The target is a bacterial acylphosphatase.

Target sequence: MQRCFVRVSGKVQGVWYRASAKARAQELGLTGYVKNLEDGQVALVLQGAEPAVAQMLDWCAQGPEQAKVDRVFVDDDWGDEIFLDFSVED

Starting nanobody binder, numbered sequentially along its chain: EVQLLESGGGEVQPGGSLRLSCAASGFSLIIYVMSWYRQAPGKQREWVSTIAVGGTTKYAESVKGRFTISRDNAKNTLYLQMSSLRAEDTAVYYCARQRNVLLDPGPDPEDAVWGQGTLVTVKP

Modelled complex:
């Protein structure tokens, strides 16, 4: 099982990023969440099989058609909480 | 703990080949952008090659066609196959774990985790 925290910057809010991320994450069988941050970034927690997390990170770098992704930062030193679903928060 | 350990350096003649390895521990290579950098004596560390999470590779112009970056996810190991080596390739080679998933505008060394390096010497 792989877990990571992801921060995405660019034109990523107001472009359906969170809804698209949830759909892709569910398709890959991932749990965790996606939310908008106050500074304009999108944060994700991804939990699941290593290949599925890698595929999701690749998707995060692209985003939905209307998004313009500038950076995707990954940190694997993130909490121990276990997620049962993938949710959009805030 | 996150660690990177380079190996495979040594002395070679011009035109020779070497394969560098970077064994990773404490994290999974597959979810990170991984890079090779090098530093010649008295010079700044310079980018050599990067492999993206999805497997796309990029190379510095000075090494294109001569070096190949690859990884073995089952062994959690990054490789640099070097061929047609030249005197200017003499350097300590470092592997790096990059935090940014995007390849453009290129890797940012300030947020990387670094190995200790392996010396490659190409004889004059």
């Amino acid at each position: 099982m792989q877990r990571c925290f992801v921060r995405v910057s660019g034109k990523v809010q107001g472009v359906w990023y969170r809804a698209s991320a949830k759909a892709r994450a569910q398709e890959l069988g991932l749990t965790g969440y996606v939310k908008n941050l106050e500074d304009g970034q999108v944060a994700l927690v991804l939990q699941g099989a290593e290949p599925a997390v890698a595929q999701m990170l690749d998707w995060c770098a692209q985003g939905p058609e209307q998004a313009k992704v500038d950076r995707v930062f990954v940190d694997d030193d993130w909490g121990d909480e276990i997620f049962l679903d993938f949710s959009v928060e805030d | 703990e996150v660690q990177l350990l380079e190996s495979g350096g040594g002395e070679v003649q011009p035109g020779g080949s070497l394969r560098l390895s970077c064994a990773a521990s404490g994290f999974s290579l597959i979810i990170y952008v991984m890079s090779w950098y090098r530093q010649a004596p008295g010079k700044q560390r310079e980018w050599v090659s990067t492999i993206a999470v999805g497997g796309t590779t990029k190379y510095a112009e000075s090494v294109k066609g001569r070096f190949t970056i690859s990884r073995d996810n089952a062994k959690n190991t990054l490789y640099l196959q070097m061929s047609s080596l030249r005197a200017e390739d003499t350097a300590v080679y470092y592997c790096a774990r990059q935090r940014n998933v995007l390849l453009d505008p290129g890797p940012d060394p300030e947020d990387a985790v670094w190995g200790q390096g392996t010396l490659v010497t190409v004889k004059p």

Every structure and binding outcome here comes from computation, not experiment.

## Variant 1

The variant with binder edits Gly26 to Arg, Arg97 to Tyr and Arg99 to Ser is predicted to lose affinity, so the starting design remains the running best. In CDR3, Ser99 keeps arginine's packing against target Phe73 and its backbone hydrogen bond to Val74. Arg26 only grazes the target, and Tyr97 makes no lasting contact. Binder Tyr32 loses a hydrogen bond to target Asp76, which may contribute.

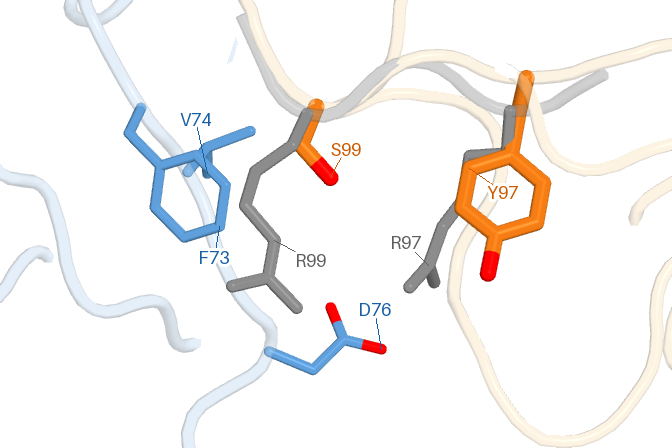
Arg99 to Ser and Arg97 to Tyr near target Phe73, Val74 and Asp76, with old side chains gray, new ones orange and target residues blue. Here and below, any dashes link polar atoms that lie close in one sampled model; the text counts only contacts that most of the models share.

## Variant 2

Given Ser28 to Tyr, Leu102 to Lys and Asp111 to Ile, the variant is expected to fall far short of the running best. It cannot be placed reliably on the target. Leu102 lay against target Ala61, Val69, Asp70 and Arg71, a partly nonpolar patch that may suit a charged lysine poorly.

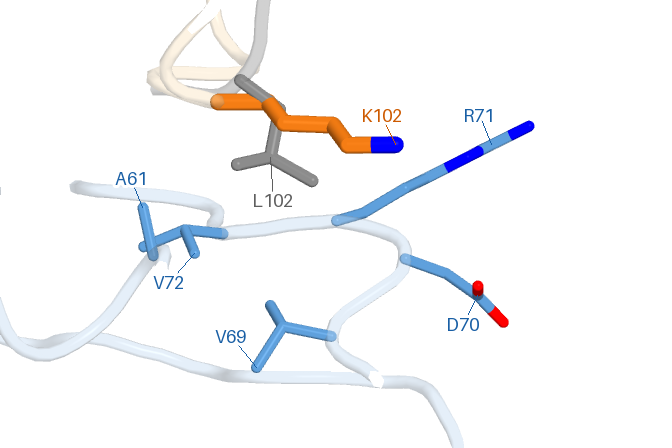
Leu102 to Lys near target Ala61, Val69 and Arg71.

## Variant 3

After Phe27 to Tyr, Ile31 to Val, Asn100 to Thr and Asp111 to Gly, predicted affinity is much lower. In CDR1, Ile31 touched target Gln2, Val53, Ala54 and Leu57. Valine may cover that surface less well, but no dependable structure emerges to show it.

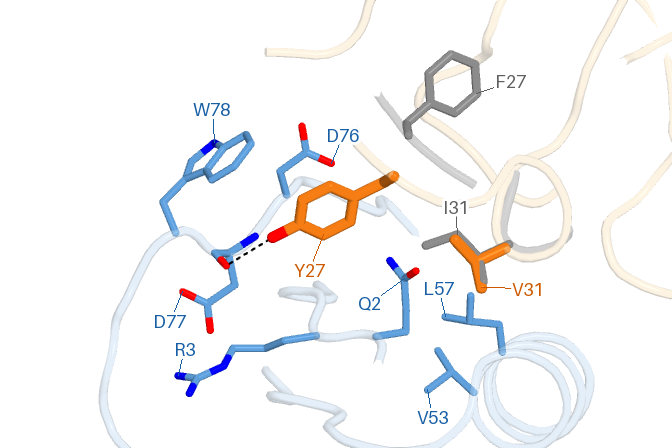
Ile31 to Val and Phe27 to Tyr near target Gln2, Leu57 and Asp76.

## Variant 4

The variant with Tyr32 to Phe, Asn100 to Val and Val101 to Leu is predicted to gain affinity and becomes the running best. Leu101 keeps valine's backbone hydrogen bond to target Val72 and extends its packing to Leu57 and Val74. Binder Glu110 also gains a salt bridge with target Arg71. Together these plausibly outweigh the hydrogen bonds lost at binder positions 32 and 100.

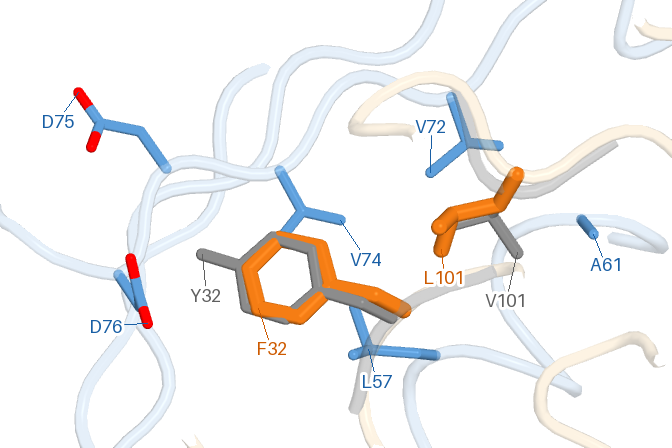
Val101 to Leu and Tyr32 to Phe near target Leu57, Val72, Val74 and Asp76.

## Variant 5

Given Phe32 to Tyr, Gly54 to Asn, Arg99 to His and Val100 to Tyr, the variant is expected to surpass the running best, and all four edits carry forward. Tyr32 regains its hydrogen bonds to target Asp76, and Asn54 in CDR2 adds one to target Asp58. His99 trades a salt bridge with target Asp75 for packing there and another hydrogen bond to the Val74 backbone. Tyr100 reaches target Phe73 as well as Arg71. No edit can be credited alone.

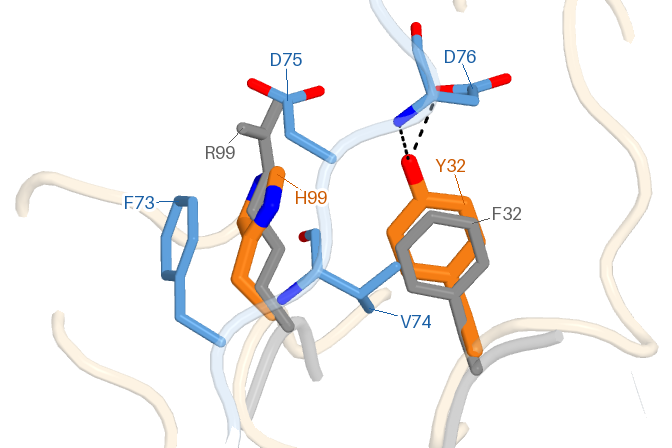
Arg99 to His and Phe32 to Tyr along target Phe73 through Asp76.

## Variant 6

After Ser28 to Asn, Asn54 to Gln and Leu101 to Tyr, computed affinity is much lower. Tyr101 adds a hydrogen bond to target Asp58 but leaves Val74, while Gln54 bonds to the target Ala54 backbone instead of Asp58. Binder His99 and Leu102 also lose contacts, so the larger ring may disturb the seating of CDR3.

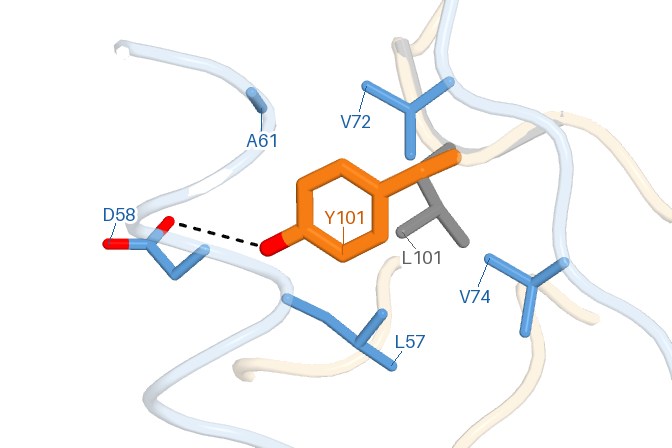
Leu101 to Tyr near target Leu57, Asp58 and Val74.

## Variant 7

The variant with Ala52 to Thr, Asn54 to Ser, His99 to Asn and Tyr100 to Thr is predicted to lose much affinity. Ser54 still bonds to target Asp58, but Asn99 no longer rests on target Asp75, nor Thr100 on target Phe73. The smaller side chains probably cover this strand less well than rings do.

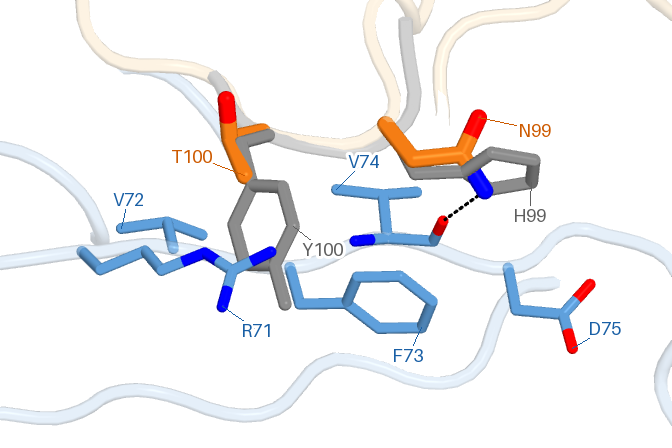
His99 to Asn and Tyr100 to Thr near target Arg71, Phe73 and Asp75.

## Variant 8

Given Leu29 to Ile, Val53 to Ile and Leu103 to Phe, the variant is expected to bind better than the running best, which it replaces. Ile53, one carbon larger than valine, keeps target Ala54 and reaches Leu57 on the same helix. This nonpolar packing is a plausible cause, though binder positions 29 and 103, without lasting target contacts, could act indirectly.

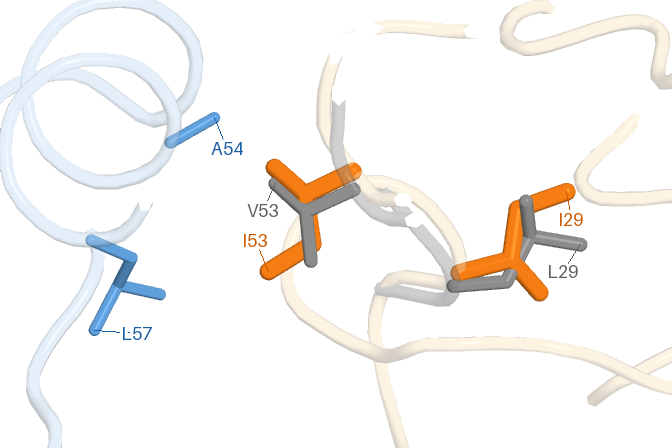
Val53 to Ile and Leu29 to Ile, with target Ala54 and Leu57.

## Variant 9

After Ser28 to Val, His99 to Tyr and Leu101 to Tyr, modelled affinity is far lower, and the binder's placement is uncertain. Valine cannot reproduce serine's side-chain hydrogen bond to target Glu50, and tyrosine may again fit poorly where leucine met target Leu57, Val72 and Val74.

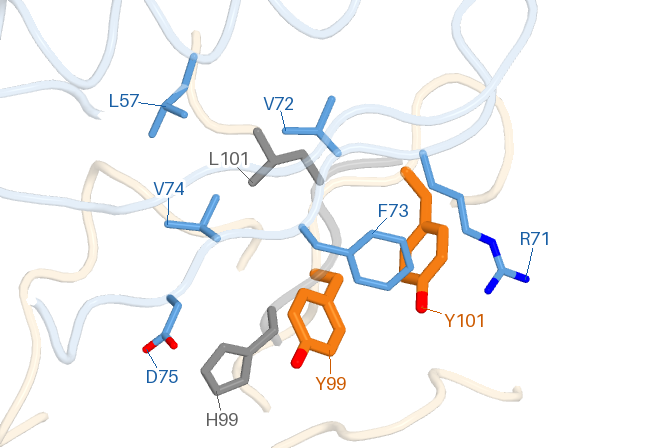
His99 to Tyr and Leu101 to Tyr near target Leu57, Phe73 and Val74.

## Variant 10

The variant with Asn54 to Gly, Tyr100 to Phe and Leu102 to Trp is predicted to lose affinity sharply. Phe100 retains tyrosine's packing partners, but glycine gives up the hydrogen bond to target Asp58. Trp102 leaves target Ala61 and Val69 for Arg71 and the Asp70 backbone, perhaps being too bulky for leucine's place.

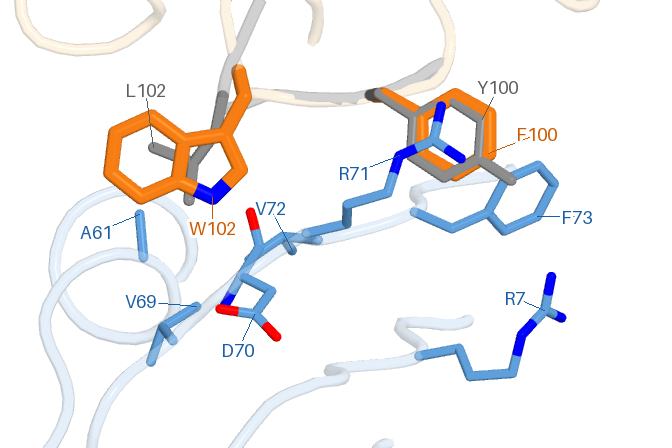
Leu102 to Trp and Tyr100 to Phe near target Ala61, Val69, Arg71 and Phe73.

## Variant 11

Given Phe27 to Ile, Ser28 to His, Tyr32 to Arg and Tyr100 to Glu, binding is expected to fall far below the running best. Arg32 and Glu100 form salt bridges with target Asp76 and Arg71, respectively. Charged groups are costly to remove from water, so these pairs may not repay the loss of two tyrosines.

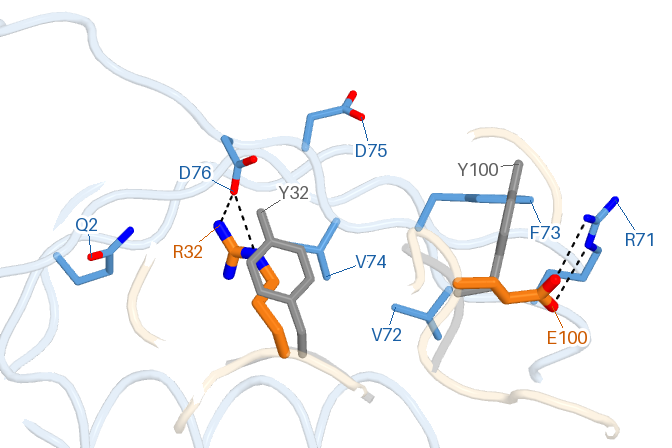
Tyr32 to Arg and Tyr100 to Glu near target Arg71 and Asp76.

## Variant 12

After Ile53 to Leu, Leu101 to Thr and Leu102 to Phe, predicted affinity is much lower, with no trustworthy model of the complex. All three original residues met nonpolar target side chains. Threonine is shorter and more polar than leucine, and the other edits change shape, so the fit may suffer in several places.

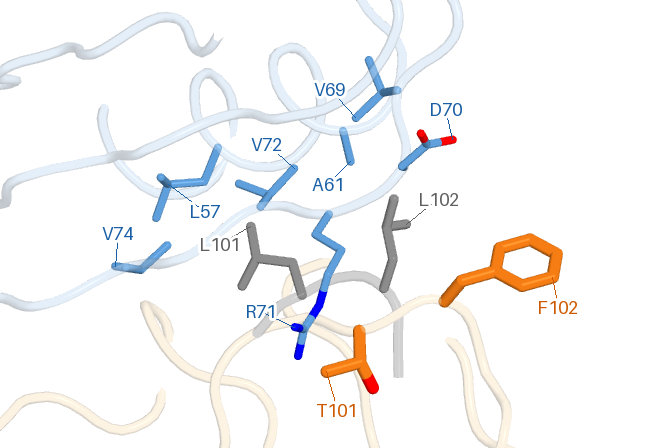
Leu102 to Phe and Leu101 to Thr, superimposed on the earlier design's pose, near target Leu57, Ala61 and Val72.

## Variant 13

The variant with Arg97 to Gln, Tyr100 to Leu and Leu101 to Val is predicted to lose affinity. Leu100 still lies against target Arg71 and Phe73. Val101 holds target Val72 and Val74 but no longer reaches Leu57, suggesting that leucine's span from strand to helix matters.

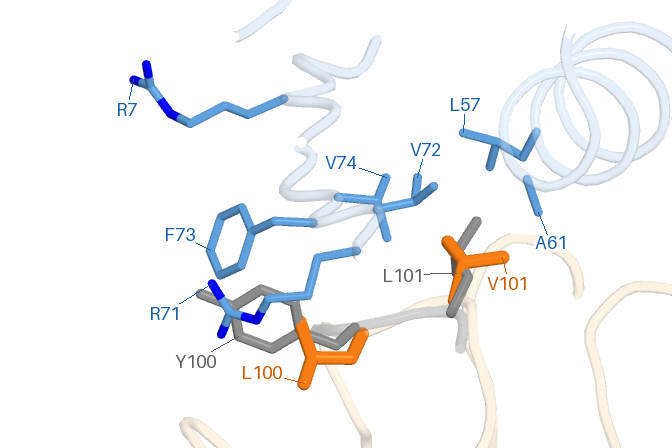
Leu101 to Val and Tyr100 to Leu near target Leu57, Val72 and Phe73.

## Variant 14

Given Asn54 to Ser, His99 to Asp and Tyr100 to Val, the variant is expected to trail the running best by a wide margin. Its binding geometry is unresolved. Histidine rested against target Asp75, so an aspartate there could bring like charges together.

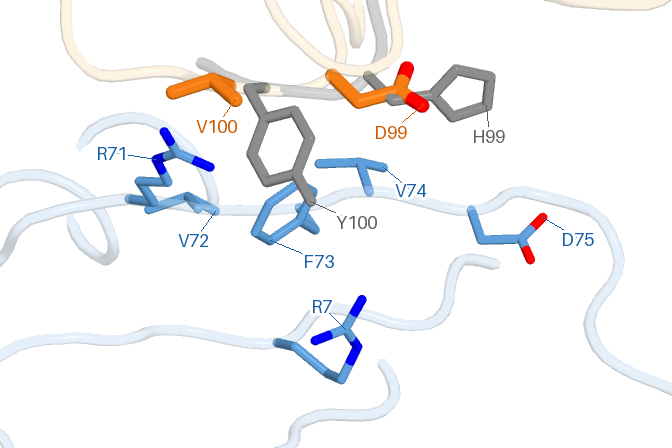
His99 to Asp and Tyr100 to Val near target Phe73 and Asp75.

## Variant 15

After Asn54 to Ser, His99 to Asn and Tyr100 to Val, computed affinity is far lower. The three edits respectively give up the hydrogen bond to target Asp58 and the packing against target Asp75 and Phe73. Since asparagine is neutral, repulsion is unlikely to be the whole explanation for variant 14.

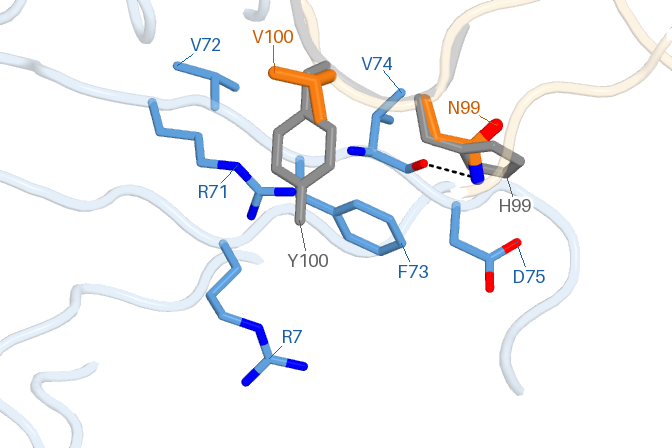
His99 to Asn and Tyr100 to Val near target Arg71, Phe73 and Asp75.

## Variant 16

The variant with Ser28 to Tyr, Ile31 to His, His99 to Val and Leu101 to Val is predicted to lose much affinity. Its new contacts cannot be assigned reliably. Ile31 and Leu101 both touched target Leu57, which a polar histidine and a shorter valine may leave poorly covered.

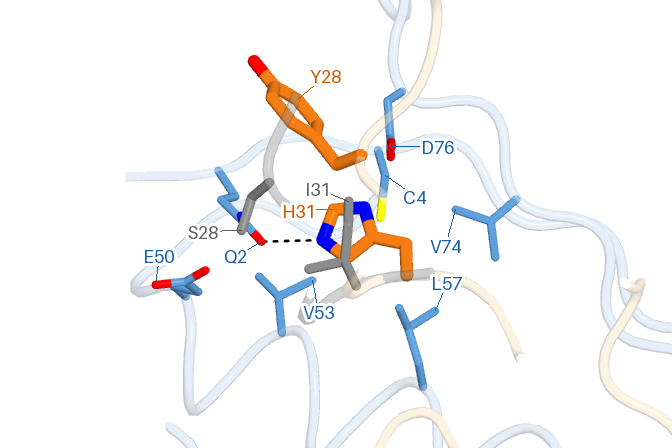
Ile31 to His and Ser28 to Tyr near target Gln2, Glu50 and Leu57.

## Variant 17

Given Ile30 to Pro, His99 to Arg and Tyr100 to Pro, the variant is expected to fall far short of the running best, and no convincing complex emerges. Earlier designs accommodated Arg99, so the prolines are likelier causes. They restrict the backbone and may distort the loops where Ile30 met target Glu50 and Tyr100 met target Arg71 and Phe73.

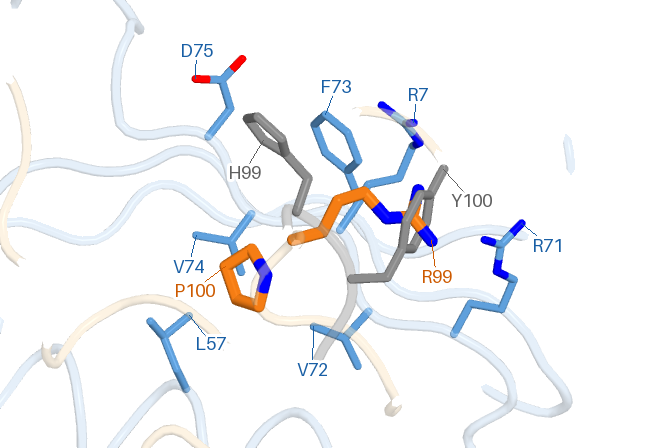
His99 to Arg and Tyr100 to Pro, superimposed on the earlier design's pose, along target Arg71 through Asp75.

## Variant 18

After Ile29 to Leu, Tyr100 to Thr and Leu102 to Ile, modelled affinity is much lower. Thr100 gains a hydrogen bond to target Arg71 but loses Phe73, while Ile102 touches more of the target than leucine did. Added contacts apparently do not make up for the missing ring, though its effect is not isolated.

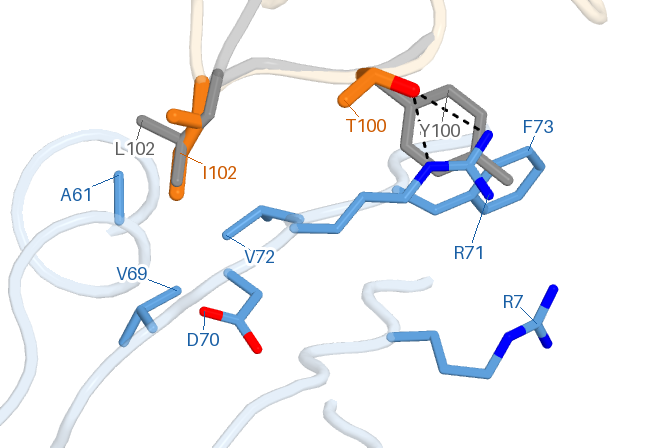
Leu102 to Ile and Tyr100 to Thr near target Val69, Arg71 and Phe73.

## Variant 19

The variant with Ile29 to Leu, Tyr32 to Phe, Asn54 to Ser and Tyr100 to Ile is predicted to lose affinity heavily. Phe32 and Ile100 keep the tyrosines' packing partners, but the hydrogen bonds from binder positions 32 and 54 to target Asp76 and Asp58 disappear. Those bonds may supply what packing alone cannot.

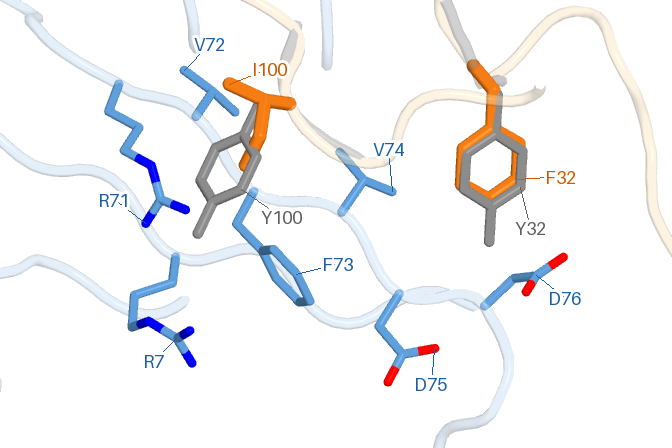
Tyr32 to Phe and Tyr100 to Ile near target Arg71, Phe73 and Asp76.

## What the predictions favor

Variant 8 is the best overall, predicted to bind far better than the starting design through a confidently modelled interface.

Final sequence: EVQLLESGGGEVQPGGSLRLSCAASGFSIIIYVMSWYRQAPGKQREWVSTIAINGTTKYAESVKGRFTISRDNAKNTLYLQMSSLRAEDTAVYYCARQHYLLFDPGPDPEDAVWGQGTLVTVKP

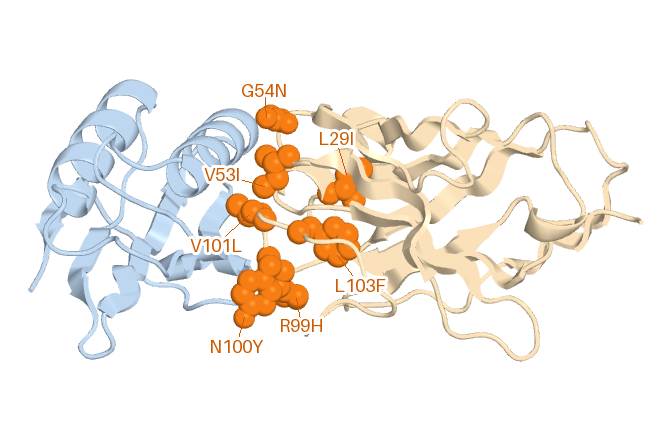
The final complex, with the target pale blue, the binder pale orange and side chains that differ from the start as orange spheres.

The predictions favor a CDR3 whose backbone at positions 99 and 101 pairs with target Val74 and Val72. Rings at binder His99 and Tyr100 cover target Arg71, Phe73 and Asp75, and binder Glu110 forms a salt bridge with that arginine. Leucines at 101 and 102 span the nonpolar surface between strand and helix, while binder Ile31 and Ile53 meet target Leu57. Around this core, neutral hydrogen-bond donors suit the target's acids: binder Ser28, Tyr32 and Asn54 pair with target Glu50, Asp76 and Asp58, respectively.

Because edits came in groups, each preference is an inference. The predictions argue against small or acidic residues at binder positions 99 and 100, shorter or aromatic ones at 101, bulky or charged ones at 102, and proline at 30 or 100.